# Tuning a minibinder against an arginine-rich site on aminopeptidase N

An arginine on a loop stands out at this site on aminopeptidase N from Parendozoicomonas. Its positive charge sits near other arginines on helices, with leucines and tyrosines close by. We follow an 86-residue helical minibinder as a script mutates it against this surface.

Target sequence, possibly one domain of the protein: MKKDKQKVIGEELSDERLQSLLELEAEKGVDPDYFILMRAYRALRSHDFERFLTFFIEKGLKIDNKGPEGKTLAEEIAEHQHGEEYLTALQNVAA

Starting binder: SLEELLVFDSPEEAKKFFLDFAMNIREEVHAPLIEPDEIDEEKVEKIFEKMKVLRKLYNRLKNNGDLNEMIEQDFYLTADMVSDLQ

In silico complex, binder last:
Amino acid sequence: MKKDKQKVIGEELSDERLQSLLELEAEKGVDPDYFILMRAYRALRSHDFERFLTFFIEKGLKIDNKGPEGKTLAEEIAEHQHGEEYLTALQNVAA
Amino acid sequence: SLEELLVFDSPEEAKKFFLDFAMNIREEVHAPLIEPDEIDEEKVEKIFEKMKVLRKLYNRLKNNGDLNEMIEQDFYLTADMVSDLQ
């Protein structure tokens, strides 16, 4: 029945799936918080990324740690063509 | 081919591999969509080949009665994002 309802593909990932991303292990030389945040940004649609951030912050992880090029994820996203919604989500939790 | 060599010790390992593999595909697709970056035919073809492997793994999980909502959601999201390359 669920599969037959024309479920919108990618509409929402489960909370469990989003929380599982918090367990990703960083590569050598990459800040653990940045790694998790960057992976979520690259793998999620913006609405799931917004929900993911609530779990990320709740766990005490930092959104402003820097990646290998010396930039926070927000700084990198600011230069991206389709990153506006993701950047807004980051700015909202930084309040 | 990669899918022909994949042997898992348990359904749980197969599901974990599936979810990780799907996520890697989505990252490869998503990068050129969010950054003004050049993507060429070779990269697109590699992504399509990986999606074929993911679909075979999905069908394997389905035939074994191992599907769950998380697997289905990840599969459909990945397929949707890959379709955007067309």
């Amino acid at each position: 029945m669920k599969k037959d309802k024309q479920k919108v593909i990618g509409e929402e990932l489960s909370d469990e799936r989003l929380q599982s991303l918090l367990e990703l292990e960083a590569e050598k030389g990459v800040d653990p918080d940045y790694f998790i945040l960057m992976r979520a940004y690259r793998a999620l649609r913006s609405h799931d990324f917004e929900r993911f951030l609530t779990f990320f912050i709740e766990k005490g992880l930092k959104i402003d740690n820097k990646g290998p090029e010396g930039k926070t994820l927000a700084e990198e996203i600011a230069e991206h063509q389709h990153g506006e919604e993701y950047l807004t989500a980051l700015q909202n939790v930084a309040a | 081919s990669l899918e022909e060599l994949l042997v898992f010790d348990s359904p749980e390992e197969a599901k974990k591999f599936f979810l990780d593999f799907a996520m890697n595909i989505r990252e490869e697709v998503h990068a050129p969509l969010i950054e003004p970056d050049e993507i060429d035919e070779e990269k697109v073809e590699k992504i399509f080949e990986k999606m074929k492997v993911l679909r075979k793994l999905y069908n394997r999980l389905k035939n074994n009665g191992d599907l769950n909502e998380m697997i289905e959601q990840d599969f459909y999201l990945t397929a949707d994002m890959v379709s955007d390359l067309q």

Every structure here is computed, and every effect on binding is a judgment of a predicted interface rather than a measurement.

The loop arginine is target Arg45. Initially, the binder's first helix lies along target Arg39, Arg42 and Ala43 and reaches the loop around His80, while its third helix meets Ile9, Leu13, Arg17 and Arg45. Each variant is built from, and compared with, the best design so far, called the incumbent. Mutations are always in the binder.

## 1. Glu27→Asp and Asp80→Glu

Binder Glu27 lies against target Arg39, Arg42 and Ala43, forming a salt bridge with Arg39. Binder Asp80 pairs with target Arg45. If these acids are exchanged, binding is likely to be far poorer.

The variant has no reliable docking arrangement, so its contacts cannot be read. Charge is preserved, which suggests that side-chain length matters at one position or both.

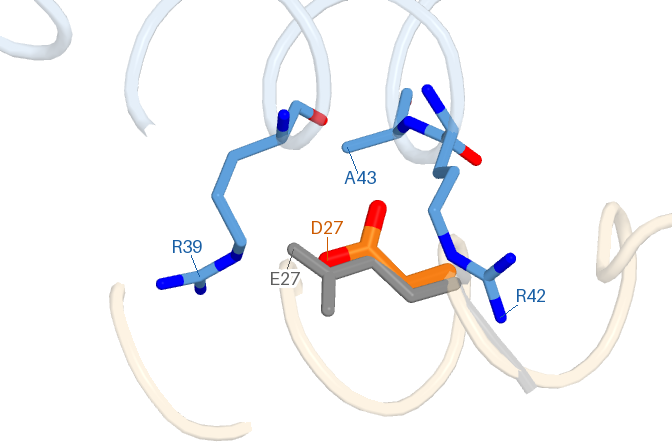
Glu27→Asp, laid onto the earlier pose beside target Arg39, Arg42 and Ala43, with the old side chain gray, the new one orange and target residues blue. These views use one predicted model apiece and draw its polar contacts as dashes; the text goes by what most predictions agree on, which may be fewer bonds.

## 2. Gln73→Val and Asp80→Glu

Binder Gln73 rests on target Leu13 and hydrogen-bonds to the backbone of Ser14, while Asp80 pairs with Arg45. The predicted effect on affinity is strongly detrimental.

Again, no trustworthy complex emerges. Valine cannot make glutamine's side-chain hydrogen bond, and it suits helices less well. Glu80 is shared with the previous variant and is also suspect, though neither variant isolates it.

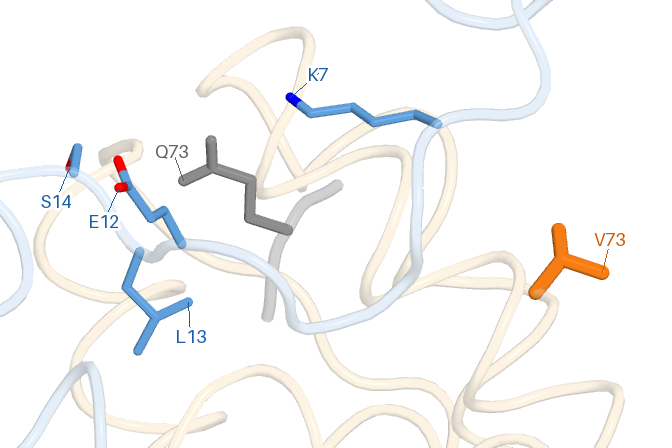
Gln73→Val, laid onto the earlier pose near target Glu12, Leu13 and Ser14.

## 3. Asp74→Ser and Leu77→Asp

In the third helix, binder Asp74 forms a salt bridge with target Arg17, and binder Leu77 packs against target Leu13. The computed call is much weaker binding than the incumbent's.

The binder's placement becomes uncertain. Serine gives up a charge pair, while aspartate brings a charge to a hydrophobic contact. Either could be costly.

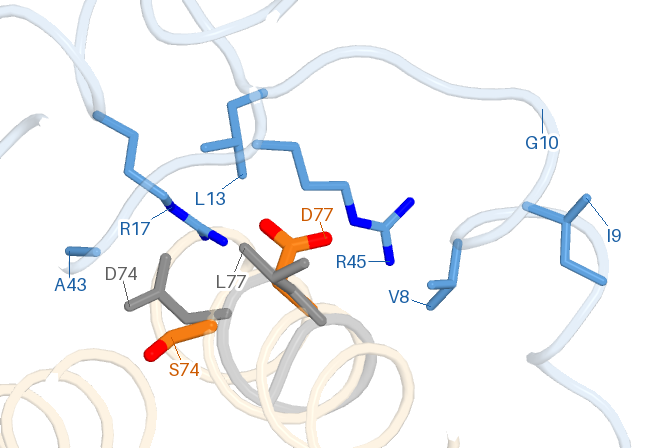
Leu77→Asp and Asp74→Ser, with target Leu13, Arg17 and Arg45.

## 4. Ala31→Ile

Binder Ala31, in the first helix, has no consistent contact with the target. The modelled effect of isoleucine on binding is very unfavorable.

This mutation alone leaves the complex without a dependable pose. The contacts offer no explanation, but a bulky, branched side chain may crowd the interface or strain the helix.

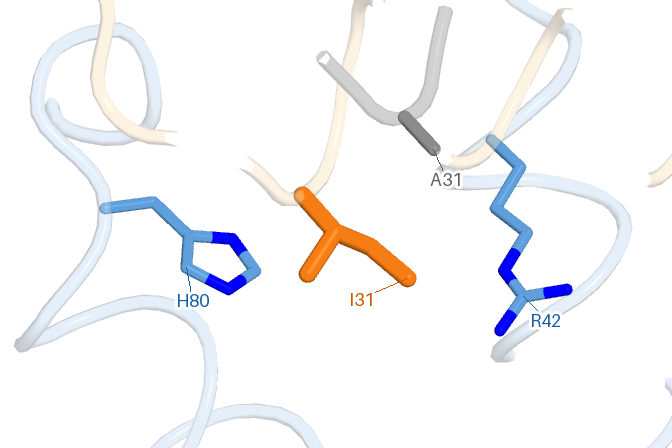
Ala31→Ile, with target Arg42 and His80.

## 5. Glu27→Lys and Glu35→Arg

Binder Glu27 pairs with target Arg39, and binder Glu35 leans on target His80. For this variant, the predicted strength of binding shrinks sharply.

No convincing binding mode remains. Both mutations turn a negative charge positive near an arginine-rich surface, so repulsion is a reasonable inference.

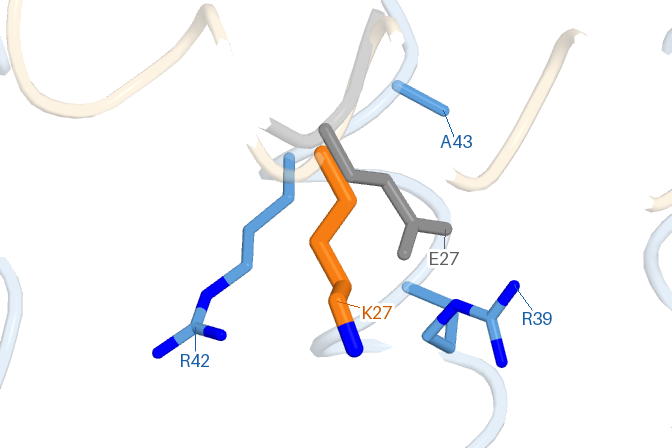
Glu27→Lys, with target Arg39, Arg42 and Ala43.

## 6. Leu33→Met and Asp80→Phe

Binder Leu33 only grazes target His82, whereas Asp80 holds its salt bridge to Arg45. If both mutations are made, binding is likely to be much poorer.

The prediction cannot settle on a complex. Phenylalanine replaces a compact polar partner for Arg45 with a large ring, making it the more obvious suspect, but Met33 may contribute.

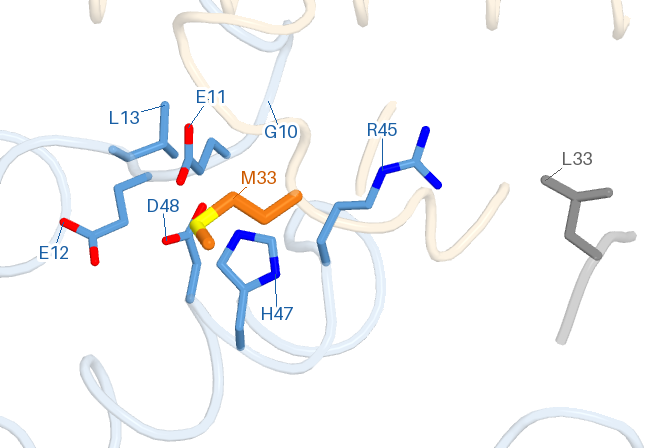
Leu33→Met, laid onto the earlier pose, with target residues including Leu13, Arg45 and His47.

## 7. Gln73→His and Asp80→Ser

Binder Gln73 contacts target Leu13 and the Ser14 backbone, and Asp80 pairs with Arg45. The expected effect on affinity is beneficial, and this variant becomes the incumbent.

His73 packs against target Ile9 and hydrogen-bonds to the Glu12 backbone. Ser80 hydrogen-bonds to Arg45, so a salt bridge here appears dispensable. In the first helix, binder His30 trades target Tyr86 for Tyr41, Ile34 and Pro36 pick up His80 and His82 respectively, and Asn24 loses its bond to Arg39.

Every variant with a longer residue at position 80 has fared badly, so a small polar one may fit best. However, each came with a second mutation, as serine does here.

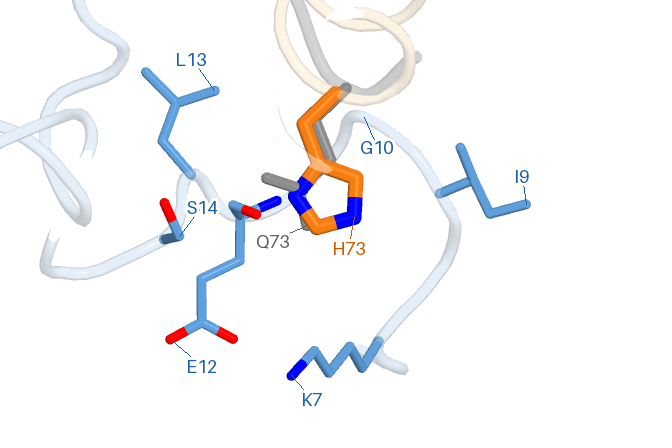
Gln73→His, with target Ile9, Glu12, Leu13 and Ser14.

## 8. Met70→Phe

Binder Met70, in the third helix, lies against target Glu16 and Arg17. The computed call is improved binding, so Phe70 is carried forward.

The ring keeps those contacts and extends to target Ser20, although binder Leu19 loses touch with Arg17. A broad, rigid aromatic face probably covers this stretch of target helix better than flexible methionine does. With only one mutation, the gain can be assigned to phenylalanine.

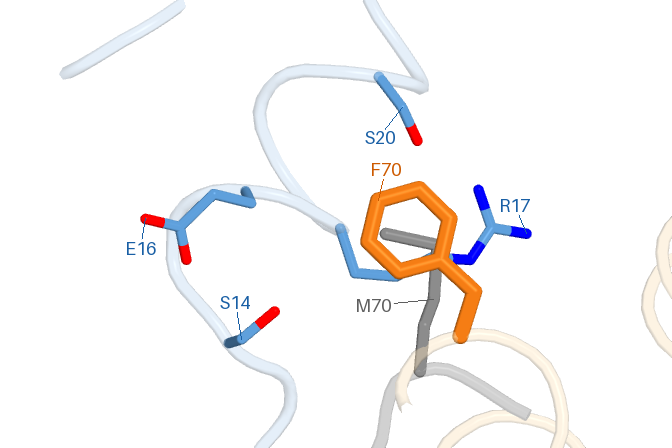
Met70→Phe, with target Glu16, Arg17 and Ser20.

## 9. Ile34→Val and His73→Gln

In the incumbent's model, binder Ile34 packs against target His82 and shares a backbone hydrogen bond with it, while His73 now rests on Ser14. The predicted effect of these mutations on binding is favorable, and both are kept.

Val34 touches target His80 and His82, pairing its backbone with those of Gln81 and His82. The smaller side chain may let the chains approach more closely. The restored Gln73 hydrogen-bonds to both the backbone and side chain of Ser14, while binder Leu77 loses contact with Arg45. Histidine is evidently not required at position 73, though credit for this gain cannot be divided.

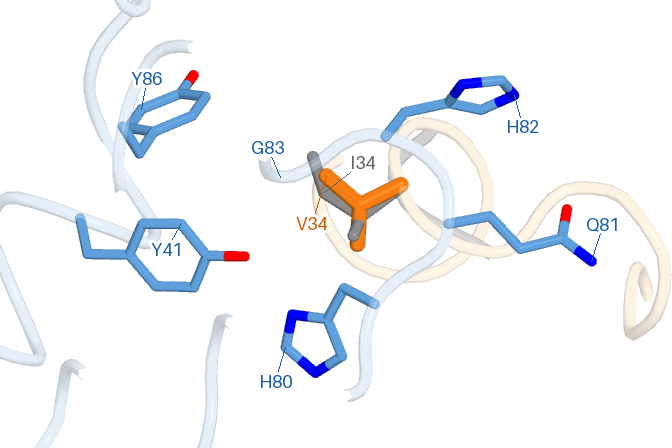
Ile34→Val, with target Tyr41, His80, Gln81 and His82.

## 10. Met23→Trp and Arg26→Tyr

Binder Met23 nestles among target Leu21, Arg39 and Ala43. Binder Arg26 touches Ala43 and bonds to its backbone, despite lying near the like charge of Arg17. For this variant, the modelled strength of binding falls steeply.

No credible pose is found. Large rings on neighboring helical turns may overfill the space around Ala43, outweighing any relief from charge repulsion.

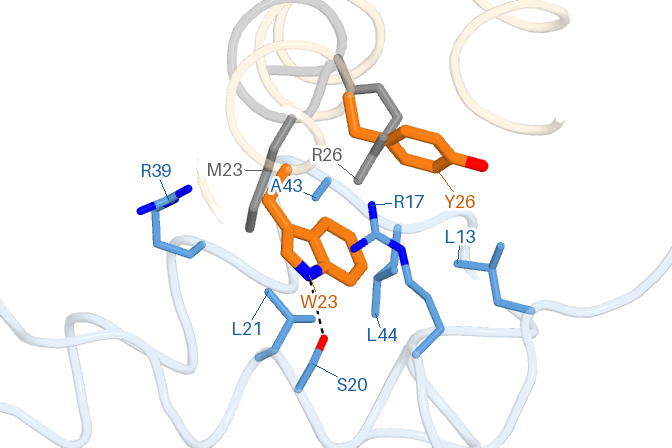
Met23→Trp and Arg26→Tyr, with target Arg17, Leu21, Arg39 and Ala43.

## 11. Leu77→Ala

Binder Leu77 packs against target Leu13. If it is trimmed to alanine, binding is likely to be poorer.

Ala77 only brushes target Gly10 and Leu13. Binder Glu27 gains contact with Ala43, and His30 bonds to the Arg42 backbone, but these do not compensate. The position seems to need enough side chain to reach Leu13.

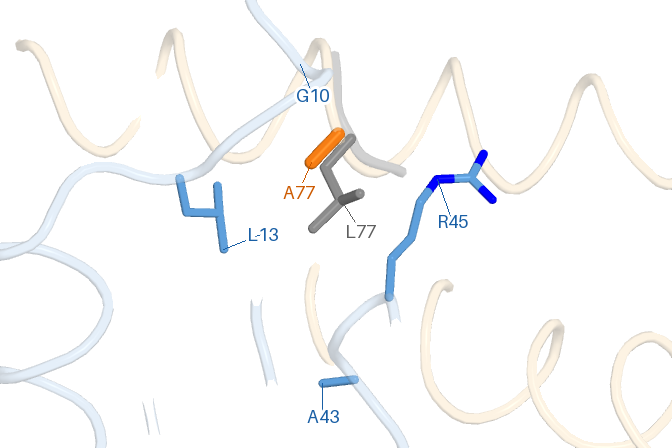
Leu77→Ala, with target Gly10, Leu13 and Arg45.

## 12. Glu35→Val and Tyr76→Phe

Binder Glu35 contacts target His80, and binder Tyr76 lies against target Ile9. The predicted effect on affinity is severely detrimental.

The complex loses any well-defined arrangement. Phenylalanine preserves the ring, whereas valine removes an acid near a positive surface. Losing Glu35 is therefore the likelier cause, consistent with variant 5, but the tyrosine hydroxyl could also matter.

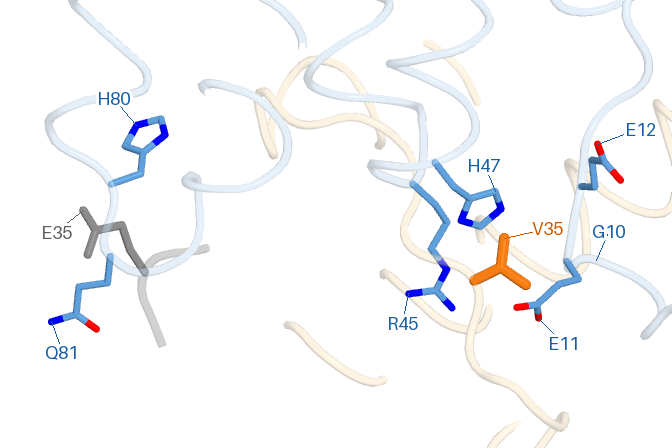
Glu35→Val, laid onto the earlier pose, with target residues including His80 and Gln81.

## 13. Phe70→Leu and Leu77→Lys

Binder Phe70 covers target Glu16, Arg17 and Ser20, and Leu77 meets Leu13. The computed call is greatly weakened binding.

The binder shifts on the target. Leu70 now makes a backbone hydrogen bond with Arg45, while Lys77 packs against Arg42 and Leu44 and bonds to the backbones of Tyr41 and Arg42. Binder His30 loses its bond to Tyr41, and Val34 leaves His80. The new contacts probably reflect a third helix that has lost its seat, a reminder that fresh hydrogen bonds need not signal progress.

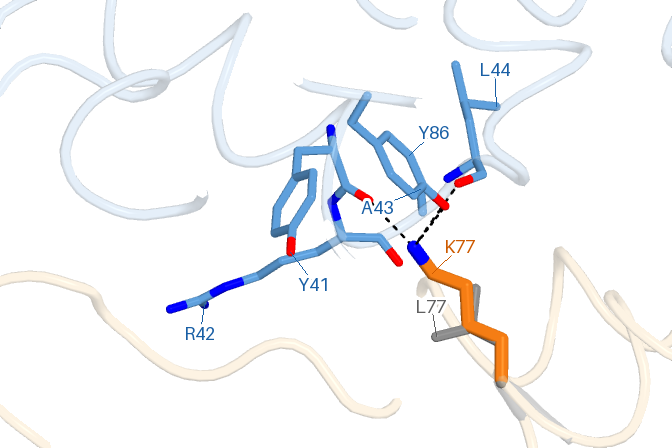
Leu77→Lys, with the old binder laid onto the new pose near target Tyr41, Arg42 and Leu44.

## 14. His30→Ile and Val34→Gln

Binder His30 hydrogen-bonds to target Tyr41 and packs against it and Arg42. Val34 sits against the loop from His80 to His82. The expected effect of these mutations on binding is highly unfavorable.

Ile30 touches target Arg42, Ala43 and Leu44, but its side chain cannot hydrogen-bond. Gln34 turns to Tyr41, keeping the backbone bond with Gln81 while giving up both histidines. Nearby contacts rearrange too, with binder Arg26 leaving Ala43 and Pro36 leaving His82. The variant may suffer from losing a polar anchor at position 30, a compact fit at 34, or both.

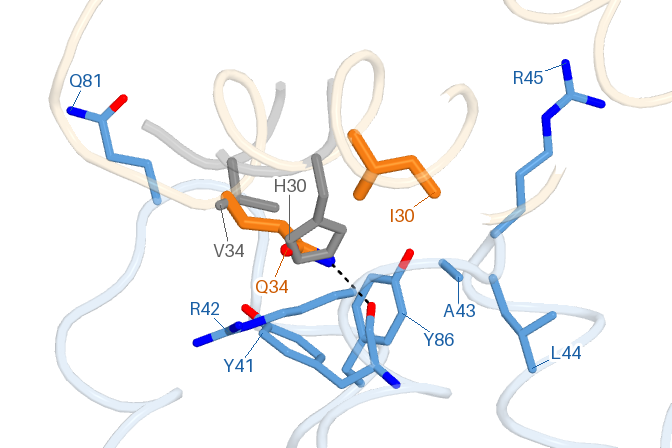
Val34→Gln and His30→Ile, with target Tyr41, Arg42, Leu44 and Gln81.

## 15. Pro36→Ser and Arg55→Glu

Binder Pro36, in the loop after the first helix, rests on target His82. Arg55, in the second helix, has no lasting target contact. For this variant, the predicted strength of binding grows, and it becomes the incumbent.

Ser36 merely skims target Gln81, and Glu55 stays clear of the target. Elsewhere, binder Met23 gains Leu24, Asn24 regains its bond to Arg39, and His30 gains Ala43 while releasing the Tyr41 backbone. Arg26 lets go of Ala43.

Direct contacts of the mutated residues do not explain the gain. A more flexible loop might let the first helix settle, or a more negative binder might suit the arginines.

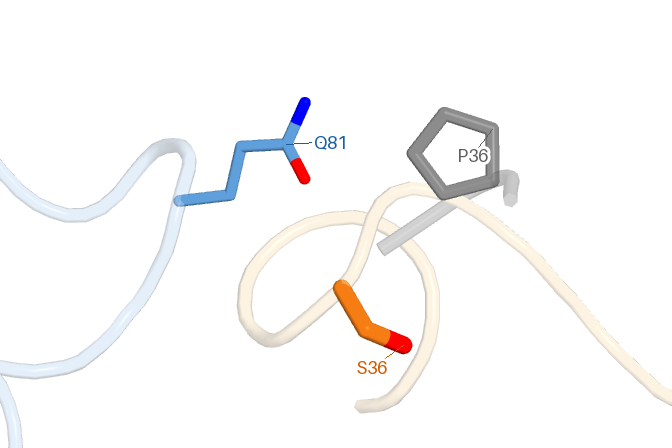
Pro36→Ser, with the old binder laid onto the new pose beside target Gln81.

## 16. Phe70→Lys

Binder Phe70 spans target Glu16, Arg17 and Ser20. If lysine takes its place, binding is likely to be poorer.

Lys70 retains Glu16 and Arg17 but misses Ser20, and it forms no salt bridge with Glu16. Binder Glu69 comes near that acid's like charge, and Met81 loses Arg45. Together with the methionine comparison, this suggests that the ring's broad coverage is what counts.

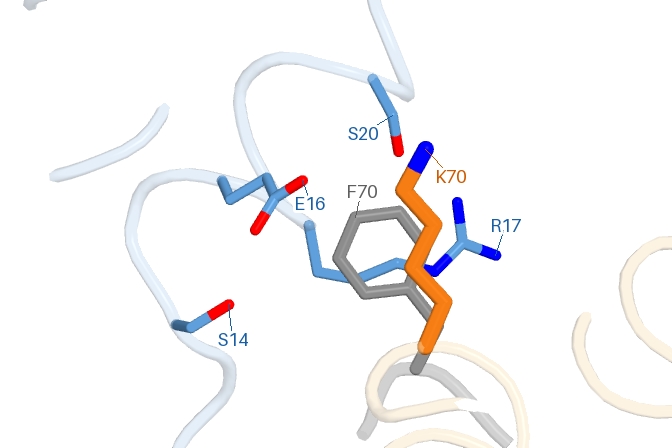
Phe70→Lys, with target Glu16, Arg17 and Ser20.

## 17. Leu77→Asn

In the current incumbent, binder Leu77 touches target Leu13 and Arg45. No appreciable effect on affinity is expected, and the incumbent stays.

Asn77 keeps the Leu13 contact and hydrogen-bonds to the Gly10 backbone, while binder Met81 gains target Leu44. These additions may offset the lost Arg45 contact. Position 77 thus need not be hydrophobic, since a neutral side chain of about leucine's reach also serves.

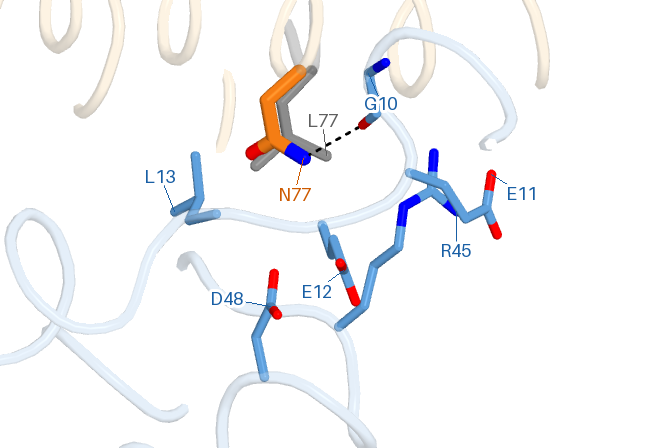
Leu77→Asn, with target Gly10, Leu13 and Arg45.

## 18. Ala31→Val and Leu77→Lys

Binder Ala31 now packs against target Arg42, and Leu77 against Leu13 and Arg45. The computed call is weakened binding.

Val31 still touches Arg42. Lys77 keeps Leu13 and forms a salt bridge with target Asp48, but it also brings positive charge close to Arg45. Binder His30 regains its bond to the Tyr41 backbone, and Met23 loses Leu24. Repulsion at position 77 or branching at 31 could be responsible, and both readings agree with earlier variants.

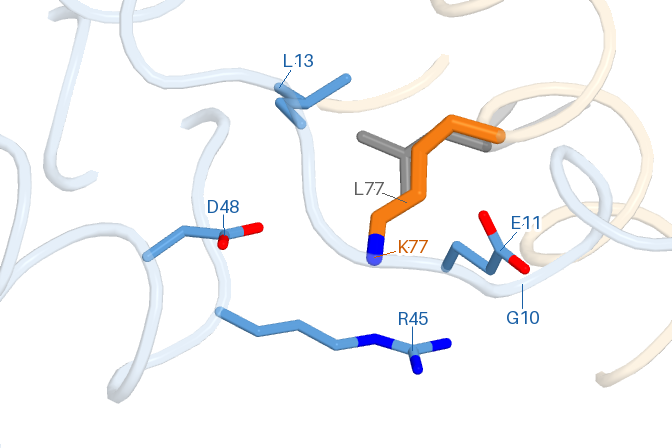
Leu77→Lys, with target Leu13, Arg45 and Asp48.

## What this target wants from a binder

The best design overall is variant 15, with a confidently modelled interface and far better predicted binding than the start. It carries Ile34→Val, Pro36→Ser, Arg55→Glu, Met70→Phe and Asp80→Ser, with position 73 back at glutamine.

Final binder: SLEELLVFDSPEEAKKFFLDFAMNIREEVHAPLVESDEIDEEKVEKIFEKMKVLEKLYNRLKNNGDLNEFIEQDFYLTASMVSDLQ

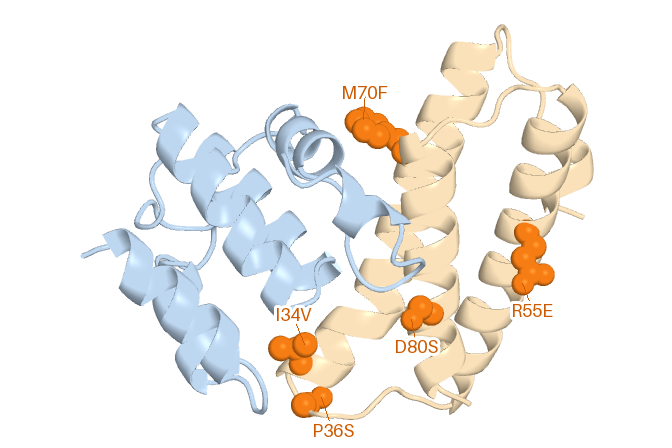
The final complex, with the target pale blue, the binder pale orange and side chains that differ from the start as orange spheres.

The predictions favor acids facing the target's arginines: binder Glu27 pairs with Arg39 and Arg42, Glu35 with Arg42, Asp74 with Arg17, and Asp84 with Arg45. Position 80 appears to suit a small polar partner for Arg45, such as serine.

Along the binder's first helix, the favored design has flexible Met23 against target Leu21 and Leu24, hydrogen-bonding His30 beside Leu44 and Tyr86, small Ala31, and compact Val34 pairing its backbone with the His82 loop. Along the third, it has aromatic Phe70 over target Glu16, Arg17 and Ser20, polar Gln73 at Ser14, Tyr76 on Ile9, and a neutral, medium-sized residue at 77 reaching Leu13.

Single mutations argue against isoleucine at binder position 31, lysine at 70 and alanine at 77. With less certainty, paired mutations argue against positive charge at 27 or 35, either charge at 77, large rings at 23 and 26, and longer side chains at 80.